Q: The target is a bacterial HIT domain-containing protein, with this sequence: MTDCVFCRIIATELPADVVAEDDEFLAFRDVQPRAKTHVLIVPKLHVDNLDGWLASGGSSDRMLTFVTTIAAQEGVSGRYRLITNVGEDAGQTVPHLHWHVLAGPRLPGF

The starting binder is an antibody Fv: VH: EVQLVESGGGLVQPGGSLRLSCAASGFSISKYFMSWVRQAPGKGLEWVATITNRKDKKYYLDSVKGRFTISRDSSKNTLYLQMNSLRAEDTAVYYCAPDSWGEDDYWGQGTLVTVSS VL: DIQMTQSPSSLSASVGDRVTITCKASQNIKNYFAWYQQKPGKAPKTLIYLANKLQTGVPSRFSGSGSGTDFTLTISSLQPEDFATYFCLQRFSVPQTFGQGTKVEIK

Predicted complex (target, then binder):
Amino acid sequence: MTDCVFCRIIATELPADVVAEDDEFLAFRDVQPRAKTHVLIVPKLHVDNLDGWLASGGSSDRMLTFVTTIAAQEGVSGRYRLITNVGEDAGQTVPHLHWHVLAGPRLPGF
Amino acid sequence: EVQLVESGGGLVQPGGSLRLSCAASGFSISKYFMSWVRQAPGKGLEWVATITNRKDKKYYLDSVKGRFTISRDSSKNTLYLQMNSLRAEDTAVYYCAPDSWGEDDYWGQGTLVTVSS
Amino acid sequence: DIQMTQSPSSLSASVGDRVTITCKASQNIKNYFAWYQQKPGKAPKTLIYLANKLQTGVPSRFSGSGSGTDFTLTISSLQPEDFATYFCLQRFSVPQTFGQGTKVEIK
């Protein structure tokens, strides 16, 4: 297992508040939430970001279906923000593809 | 209110066995990694074992591996440490605690295990 | 295994003093790091988690800083109830490891 904290969470080497998983993806709560609902969604396959995911040949339909399933489980269907940061300049701090699902009253502006 | 109460400690001869319990209230032990940490008299803190909240993986300090078994019973909200083949160096106060990402990081008051002939 | 080295091992200070305690990890542990306070005959109490997050109910005079390998606990104005032993802990890798402790004594 690498130095990647998300890979360690996937392998249950580090704790996380896991809300759901399937054979390809894991959803867990951010420890520093920026909204009332703040869930991270990651592929279990280590790819650095969205560009890496597409290069790996992974199914984006499966990934986005998982995202909408999590939004429904959190009771926020139709009222969430979905963000992925690509690269350090865009604010990506963990080099493992992850989506932020953010919901709640008055999310921050752009 | 969060409370953790350890029990099952006592005096035991080398080679003996004890089972420690940690009864939790105010939170579900199924939500967190749960750990045992020990402190020998006059010494520092030493991590002993962790059970994960997903896939029931178990991690052990090398010196206790094969002798100690961590487990939990979610219906009783209780963590256990089965200690077999006890040695003098296992003498310590044993604490249980969630191995959490922060907010629910509470410790019990500990239970003393003394291994002496 | 990751070794956690605390400095100093003990110190004497007066009420009102600013106190700093450092902890160095032998490997990069990101921010999977915590500070604990322990008084004689008592269980440890969490002060700081994730390197710099203050645990609920801990006074704001306590703060944590650092990431990677070098971590600092600061008590901005020492109070009578702060005389205790302080431990650091890394939770990045198994086995989890504590520092050896820093005893803070009244001068």

Where do they meet?

A: Mainly near the target's N-terminus, along a short helix carrying V5 and R8 to A11 and the loop from T12 to A16, with E21 on a nearby strand. Binder residues are marked HC (heavy chain) or LC (light chain) and numbered sequentially along each chain; unmarked residues are the target's. All structures and outcomes here are computed, not measured. Each mutant is compared with the current lead, initially the starting binder.

Q: Weaker or stronger: the binder with F to L at HC position 33?

A: Much weaker, by prediction. In CDR-H1, HC F33 rests against T12, L14 and P15. Leucine stays hydrophobic but lacks the broad, flat ring, and the mutant has no reliable modelled pose.

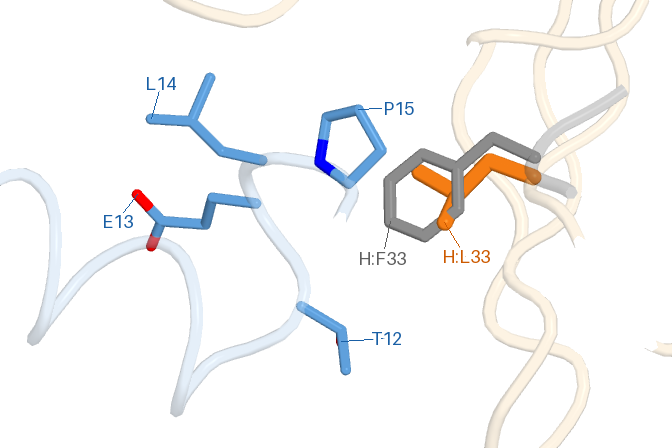
F to L at HC position 33, overlaid on the lead's pose near T12, L14 and P15, with the old side chain gray, the new orange and target residues blue. Each close-up shows one of several predicted models, with close polar atoms joined by dashes; a bond that most other predictions lack is treated as absent in the text.

Q: Is that same edit, plus K to I at LC position 53, favourable or unfavourable?

A: Strongly unfavourable in the prediction. LC K53, in CDR-L2, lies against Q32, but this mutant cannot be placed with confidence. The HC edit does that alone, so little is learned about the LC one.

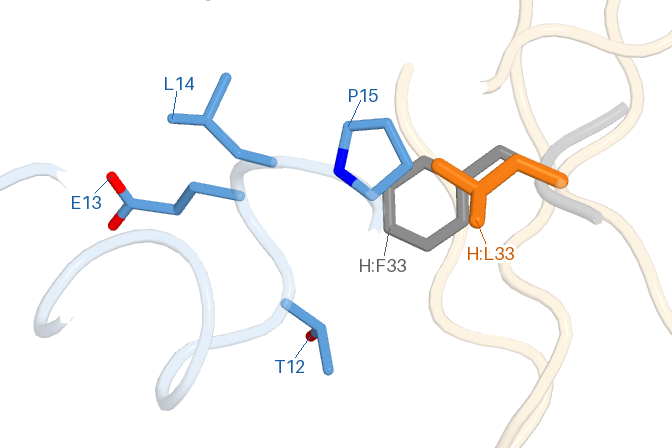
F to L at HC position 33, overlaid on the lead's pose beside T12 to P15.

Q: What verdict would you give F to I at LC position 92?

A: Unfavourable; predicted binding goes down. In CDR-L3, LC F92 leans on R8 and hydrogen-bonds to it through the binder's backbone. Isoleucine keeps the bond but loses the packing, and LC Y32 loses L14. An aromatic face probably suits arginine's flat guanidinium group better.

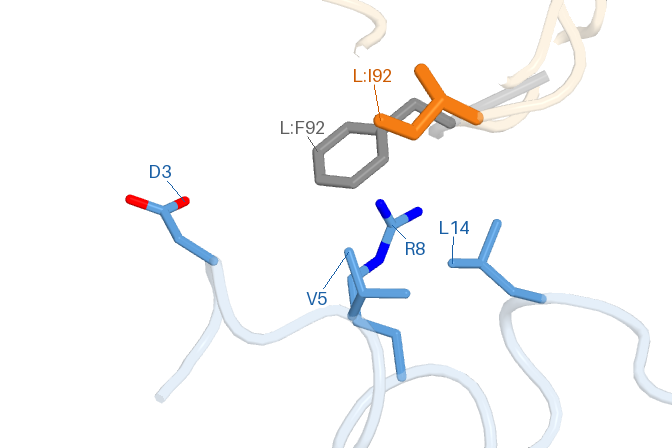
F to I at LC position 92, with D3, V5, R8 and L14.

Q: After Y to T at HC position 59, does the binder bind more or less avidly?

A: Far less avidly, the prediction suggests. HC Y59, in CDR-H2, hydrogen-bonds to the T12 backbone. Threonine also has a hydroxyl, but probably cannot reach that far, and no dependable pose emerges.

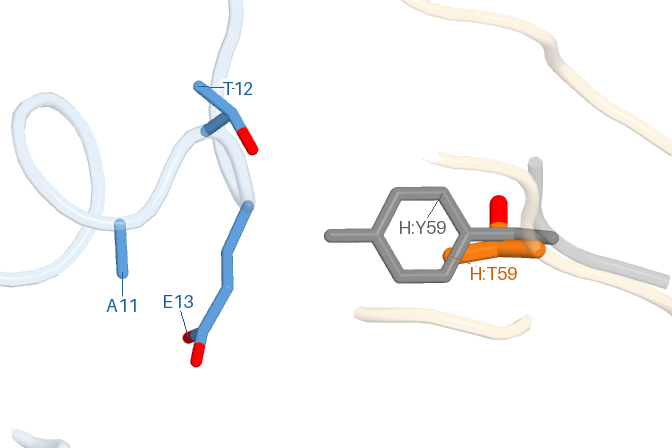
Y to T at HC position 59, with A11, T12 and E13.

Q: My colleague thinks T to Y at HC position 52 binds more poorly than the current lead. Is that true?

A: Yes, it is predicted to bind far more poorly. The small HC T52 sits against T12. Tyrosine may be too bulky for that space, though the mutant's pose is too uncertain to tell.

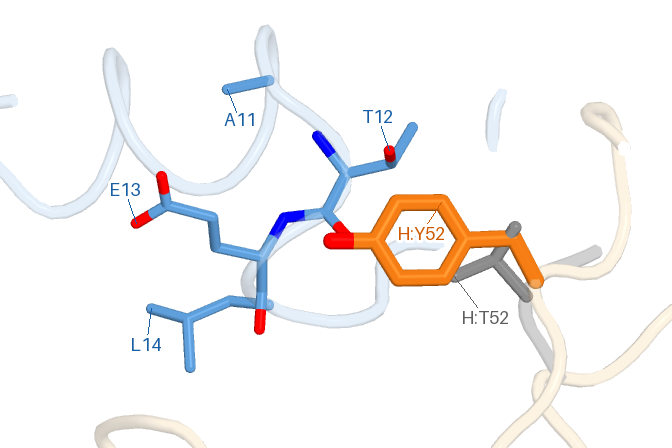
T to Y at HC position 52, overlaid on the lead's pose beside A11 to L14.

Q: Weaker or stronger with F to L at LC position 92?

A: Predicted weaker. Like isoleucine, leucine keeps the backbone bond to R8 without packing against it, again suggesting that the ring matters. HC K55 also loses its salt bridge to E21 and its proximity to the like-charged K44.

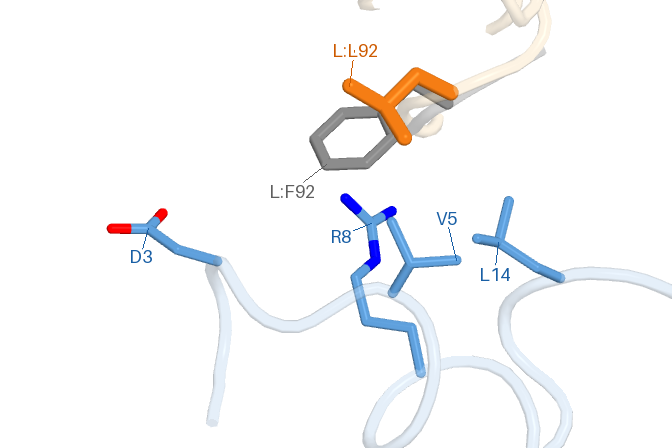
F to L at LC position 92, with D3, V5, R8 and L14.

Q: State whether F to I at HC position 33 is favourable or unfavourable.

A: Strongly unfavourable, as computed, and again without a trustworthy pose. Neither aliphatic replacement stands in for phenylalanine, so the T12, L14 and P15 surface seems to need shape as well as hydrophobicity.

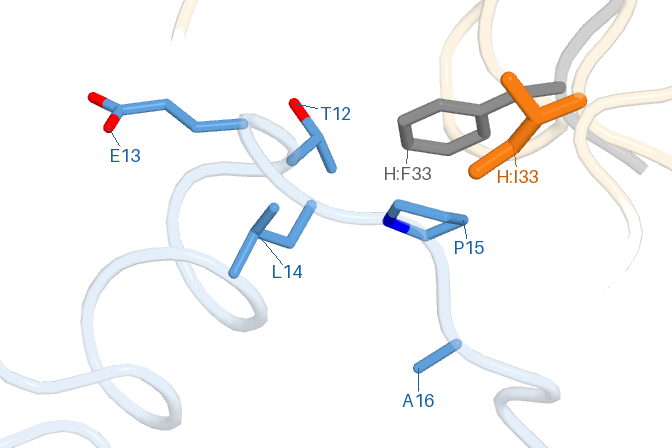
F to I at HC position 33, overlaid on the lead's pose beside T12 to A16.

Q: What is your verdict on F to W at LC position 92?

A: Favourable; predicted binding goes up. Tryptophan retains both the backbone bond and the packing with R8, while reaching D3, V5 and L14. Its larger ring system apparently fills a patch that phenylalanine only partly covers. This mutant becomes the current lead.

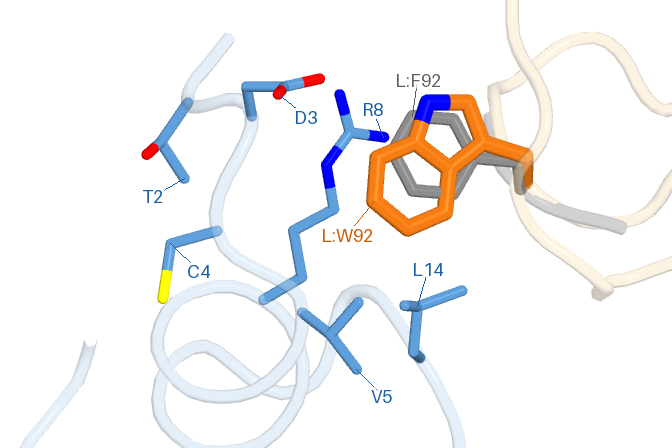
F to W at LC position 92, with D3, V5, R8 and L14.

Q: After V to P at LC position 94 and P to R at LC position 95, is binding more or less avid?

A: More avid, the prediction suggests. Neither original residue touches the target consistently. LC P94 now packs against E13, while LC R95 makes no lasting contact. In CDR-H3, HC W101 gains L14 and a hydrogen bond to the P15 backbone. Meanwhile LC S93 loses its bond to R8, and HC R54 stops packing on E21 and nears K44. Moving the proline may reshape CDR-L3, but neither edit can be credited alone. Both enter the current lead.

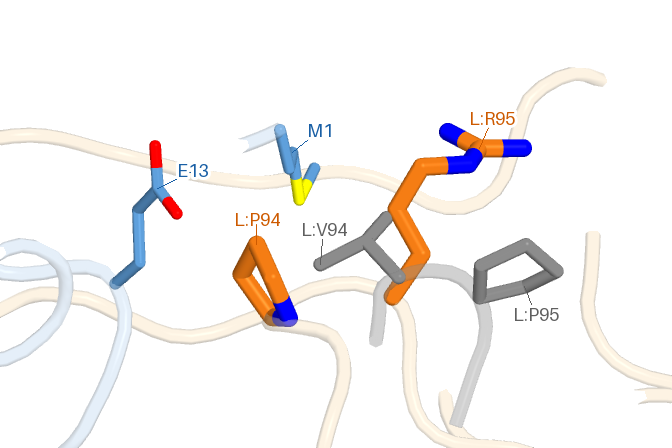
V to P at LC position 94 and P to R at LC position 95, with M1 and E13.

Q: Is my colleague right that R to Y at HC position 54 binds more poorly than the current lead?

A: Yes, according to the prediction. In CDR-H2, HC R54 hydrogen-bonds to the backbones of I9 and I10, packs against T12 and V18, and forms a salt bridge with E21. Tyrosine keeps the packing and hydrogen-bonds to E21, while HC K55 takes up a salt bridge there. The backbone bonds vanish, however, and arginine probably suits the exposed carbonyls at the helix end better.

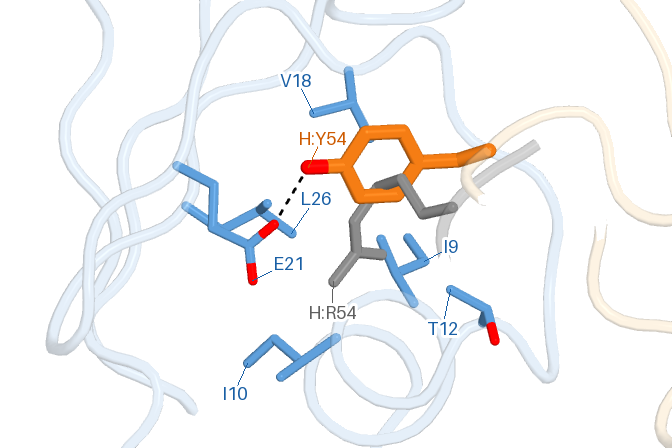
R to Y at HC position 54, with I9, I10, T12, V18 and E21.

Q: Weaker or stronger with N to R at HC position 53 and E to R at HC position 103?

A: Neither; predicted binding is about the same. The original residues only graze A16 and V31, respectively. HC R53 packs against V18 and bonds to its backbone, and HC R103 bonds to the V31 backbone. But HC R54 loses V18 and HC W101 loses L14, perhaps cancelling the gains. Neither edit is kept.

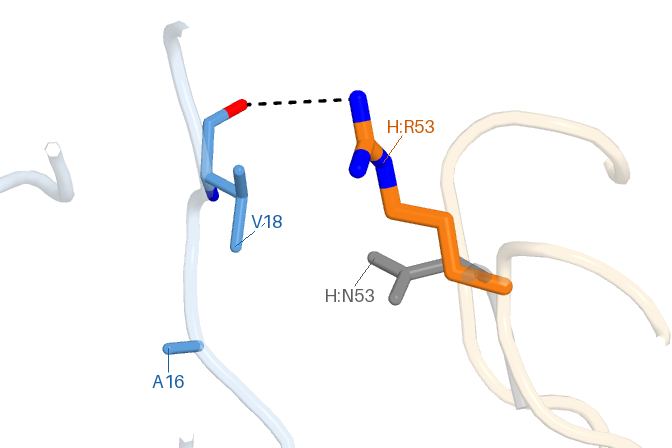
N to R at HC position 53, with A16 and V18.

Q: Is P to D at LC position 94 favourable or unfavourable?

A: Predicted unfavourable. Aspartate gives up proline's contact with E13, and HC W101 loses L14 and its bond to P15. A negative charge near a glutamate, or a looser loop, could be responsible.

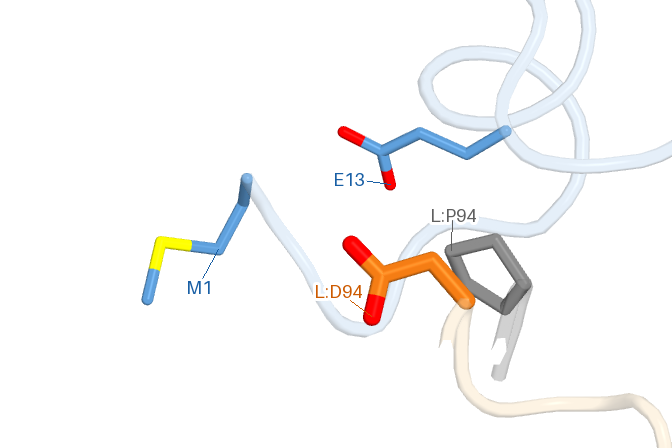
P to D at LC position 94, with M1 and E13.

Q: What verdict would you give R to A at LC position 91 with P to I at LC position 94?

A: Very unfavourable; predicted binding falls sharply. LC R91 hydrogen-bonds to the E13 backbone, whereas alanine merely brushes L14. Isoleucine hardly reaches E13, and HC Y59 loses its bond to T12. The hold on this target loop seems to loosen, though the edits' shares cannot be separated.

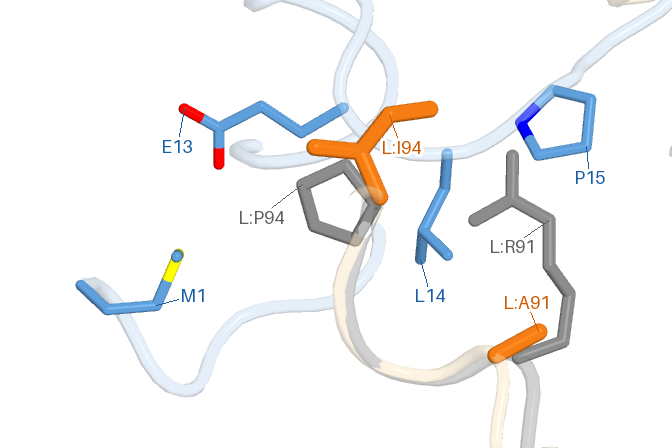
R to A at LC position 91 and P to I at LC position 94, with M1, E13, L14 and P15.

Q: After K to R at LC position 30, does the binder bind more or less avidly?

A: Apparently neither; predicted binding looks unchanged. This CDR-L1 residue trades a salt bridge with D3 for a hydrogen bond to its backbone, seemingly an even exchange. The current lead keeps lysine.

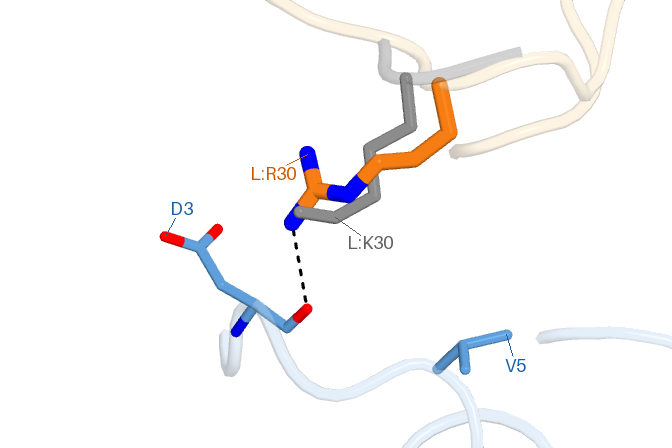
K to R at LC position 30, with D3 and V5.

Q: My colleague expects poorer binding from Y to L at HC position 59 with K to I at LC position 53. Do you agree?

A: Yes, predicted binding is weaker. Leucine cannot make tyrosine's bond to the T12 backbone, although HC K57 gains a bond to T12. LC I53 still lies against Q32. The missing tyrosine is the likelier cause, given the threonine mutant, but this pair does not isolate it.

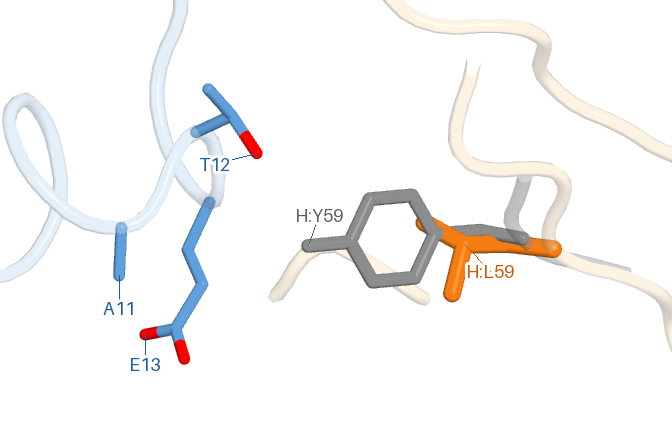
Y to L at HC position 59, with A11, T12 and E13.

Q: Weaker or stronger with R to V at HC position 54 and W to I at LC position 92?

A: Predicted much weaker, with no credible pose. Valine cannot supply arginine's bonds to I9, I10 and E21, and isoleucine lacks tryptophan's broad face for D3, V5, R8 and L14. Both losses plausibly contribute.

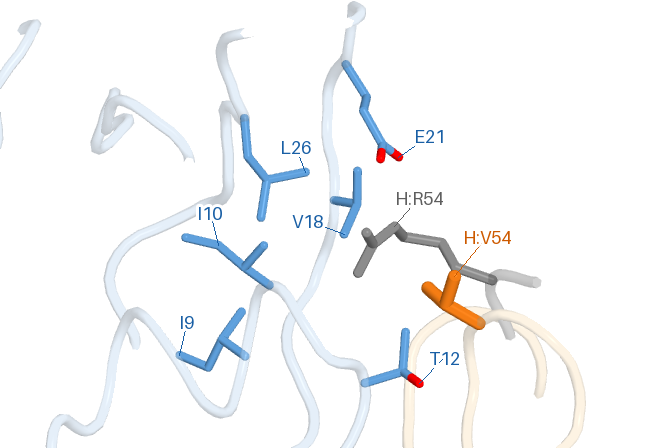
R to V at HC position 54, with I9, I10, T12, V18 and E21.

Q: State whether W to N at HC position 101 is favourable or unfavourable.

A: Predicted favourable. Tryptophan touches L14, P15 and V31 and bonds to the P15 backbone; asparagine keeps only the P15 packing, while LC R91 gains L14. The contacts do not readily explain the improvement, though less bulk may let the loops settle. This mutant becomes the current lead.

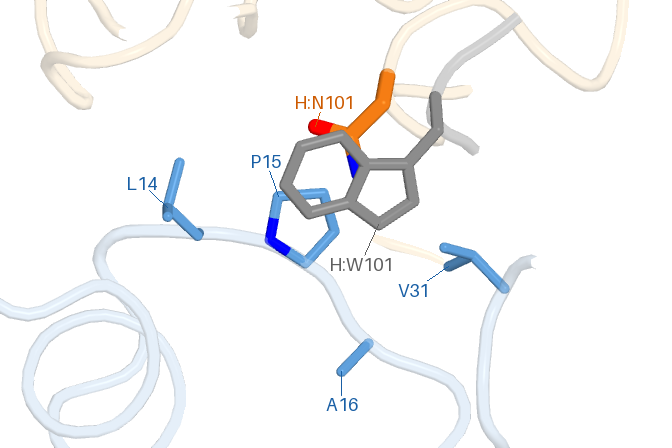
W to N at HC position 101, with L14, P15, A16 and V31.

Q: What is your verdict on R to H at HC position 54?

A: Unfavourable; predicted binding drops. Like tyrosine, histidine packs against T12 and V18 and hydrogen-bonds to E21, but misses the I9 and I10 backbones. HC K55 again bridges to E21, apparently without compensating. HC N101 also loses P15, and LC R91 loses E13 and L14.

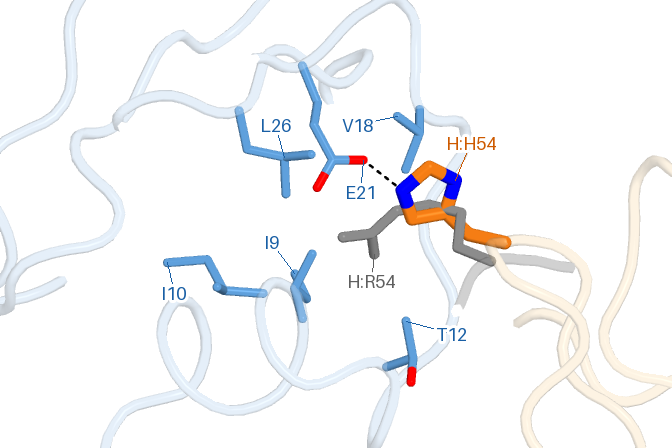
R to H at HC position 54, with I9, I10, T12, V18 and E21.

Q: Which design comes out best overall?

A: The one with F to W at LC position 92, V to P at LC position 94, P to R at LC position 95 and W to N at HC position 101. It is predicted to bind far better than the start, with a confidently modelled interface.

Its sequence is: VH: EVQLVESGGGLVQPGGSLRLSCAASGFSISKYFMSWVRQAPGKGLEWVATITNRKDKKYYLDSVKGRFTISRDSSKNTLYLQMNSLRAEDTAVYYCAPDSNGEDDYWGQGTLVTVSS VL: DIQMTQSPSSLSASVGDRVTITCKASQNIKNYFAWYQQKPGKAPKTLIYLANKLQTGVPSRFSGSGSGTDFTLTISSLQPEDFATYFCLQRWSPRQTFGQGTKVEIK

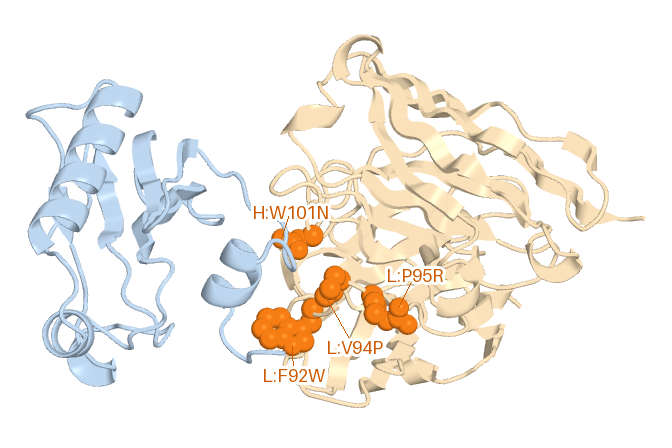
The final complex, with the target pale blue, the binder pale orange and side chains that differ from the start as orange spheres.

Q: What does this target want from a binder?

A: The predictions favour aromatic faces at two places: HC F33 over T12, L14 and P15, and LC W92 across D3, V5, R8 and L14. They favour long side chains that hydrogen-bond to the target's backbone: HC R54 to I9 and I10, alongside its E21 salt bridge; HC Y59 to T12; and probably LC R91 to E13. Compact residues suit HC T52, HC N101 and LC P94, the last modelled alongside LC R95. Lysine or arginine serves at LC position 30.

They disfavour aliphatic replacements for those rings, tyrosine at HC position 52, aspartate at LC position 94 and losing the arginine at HC position 54. Extra contacts alone do not guarantee better predicted binding.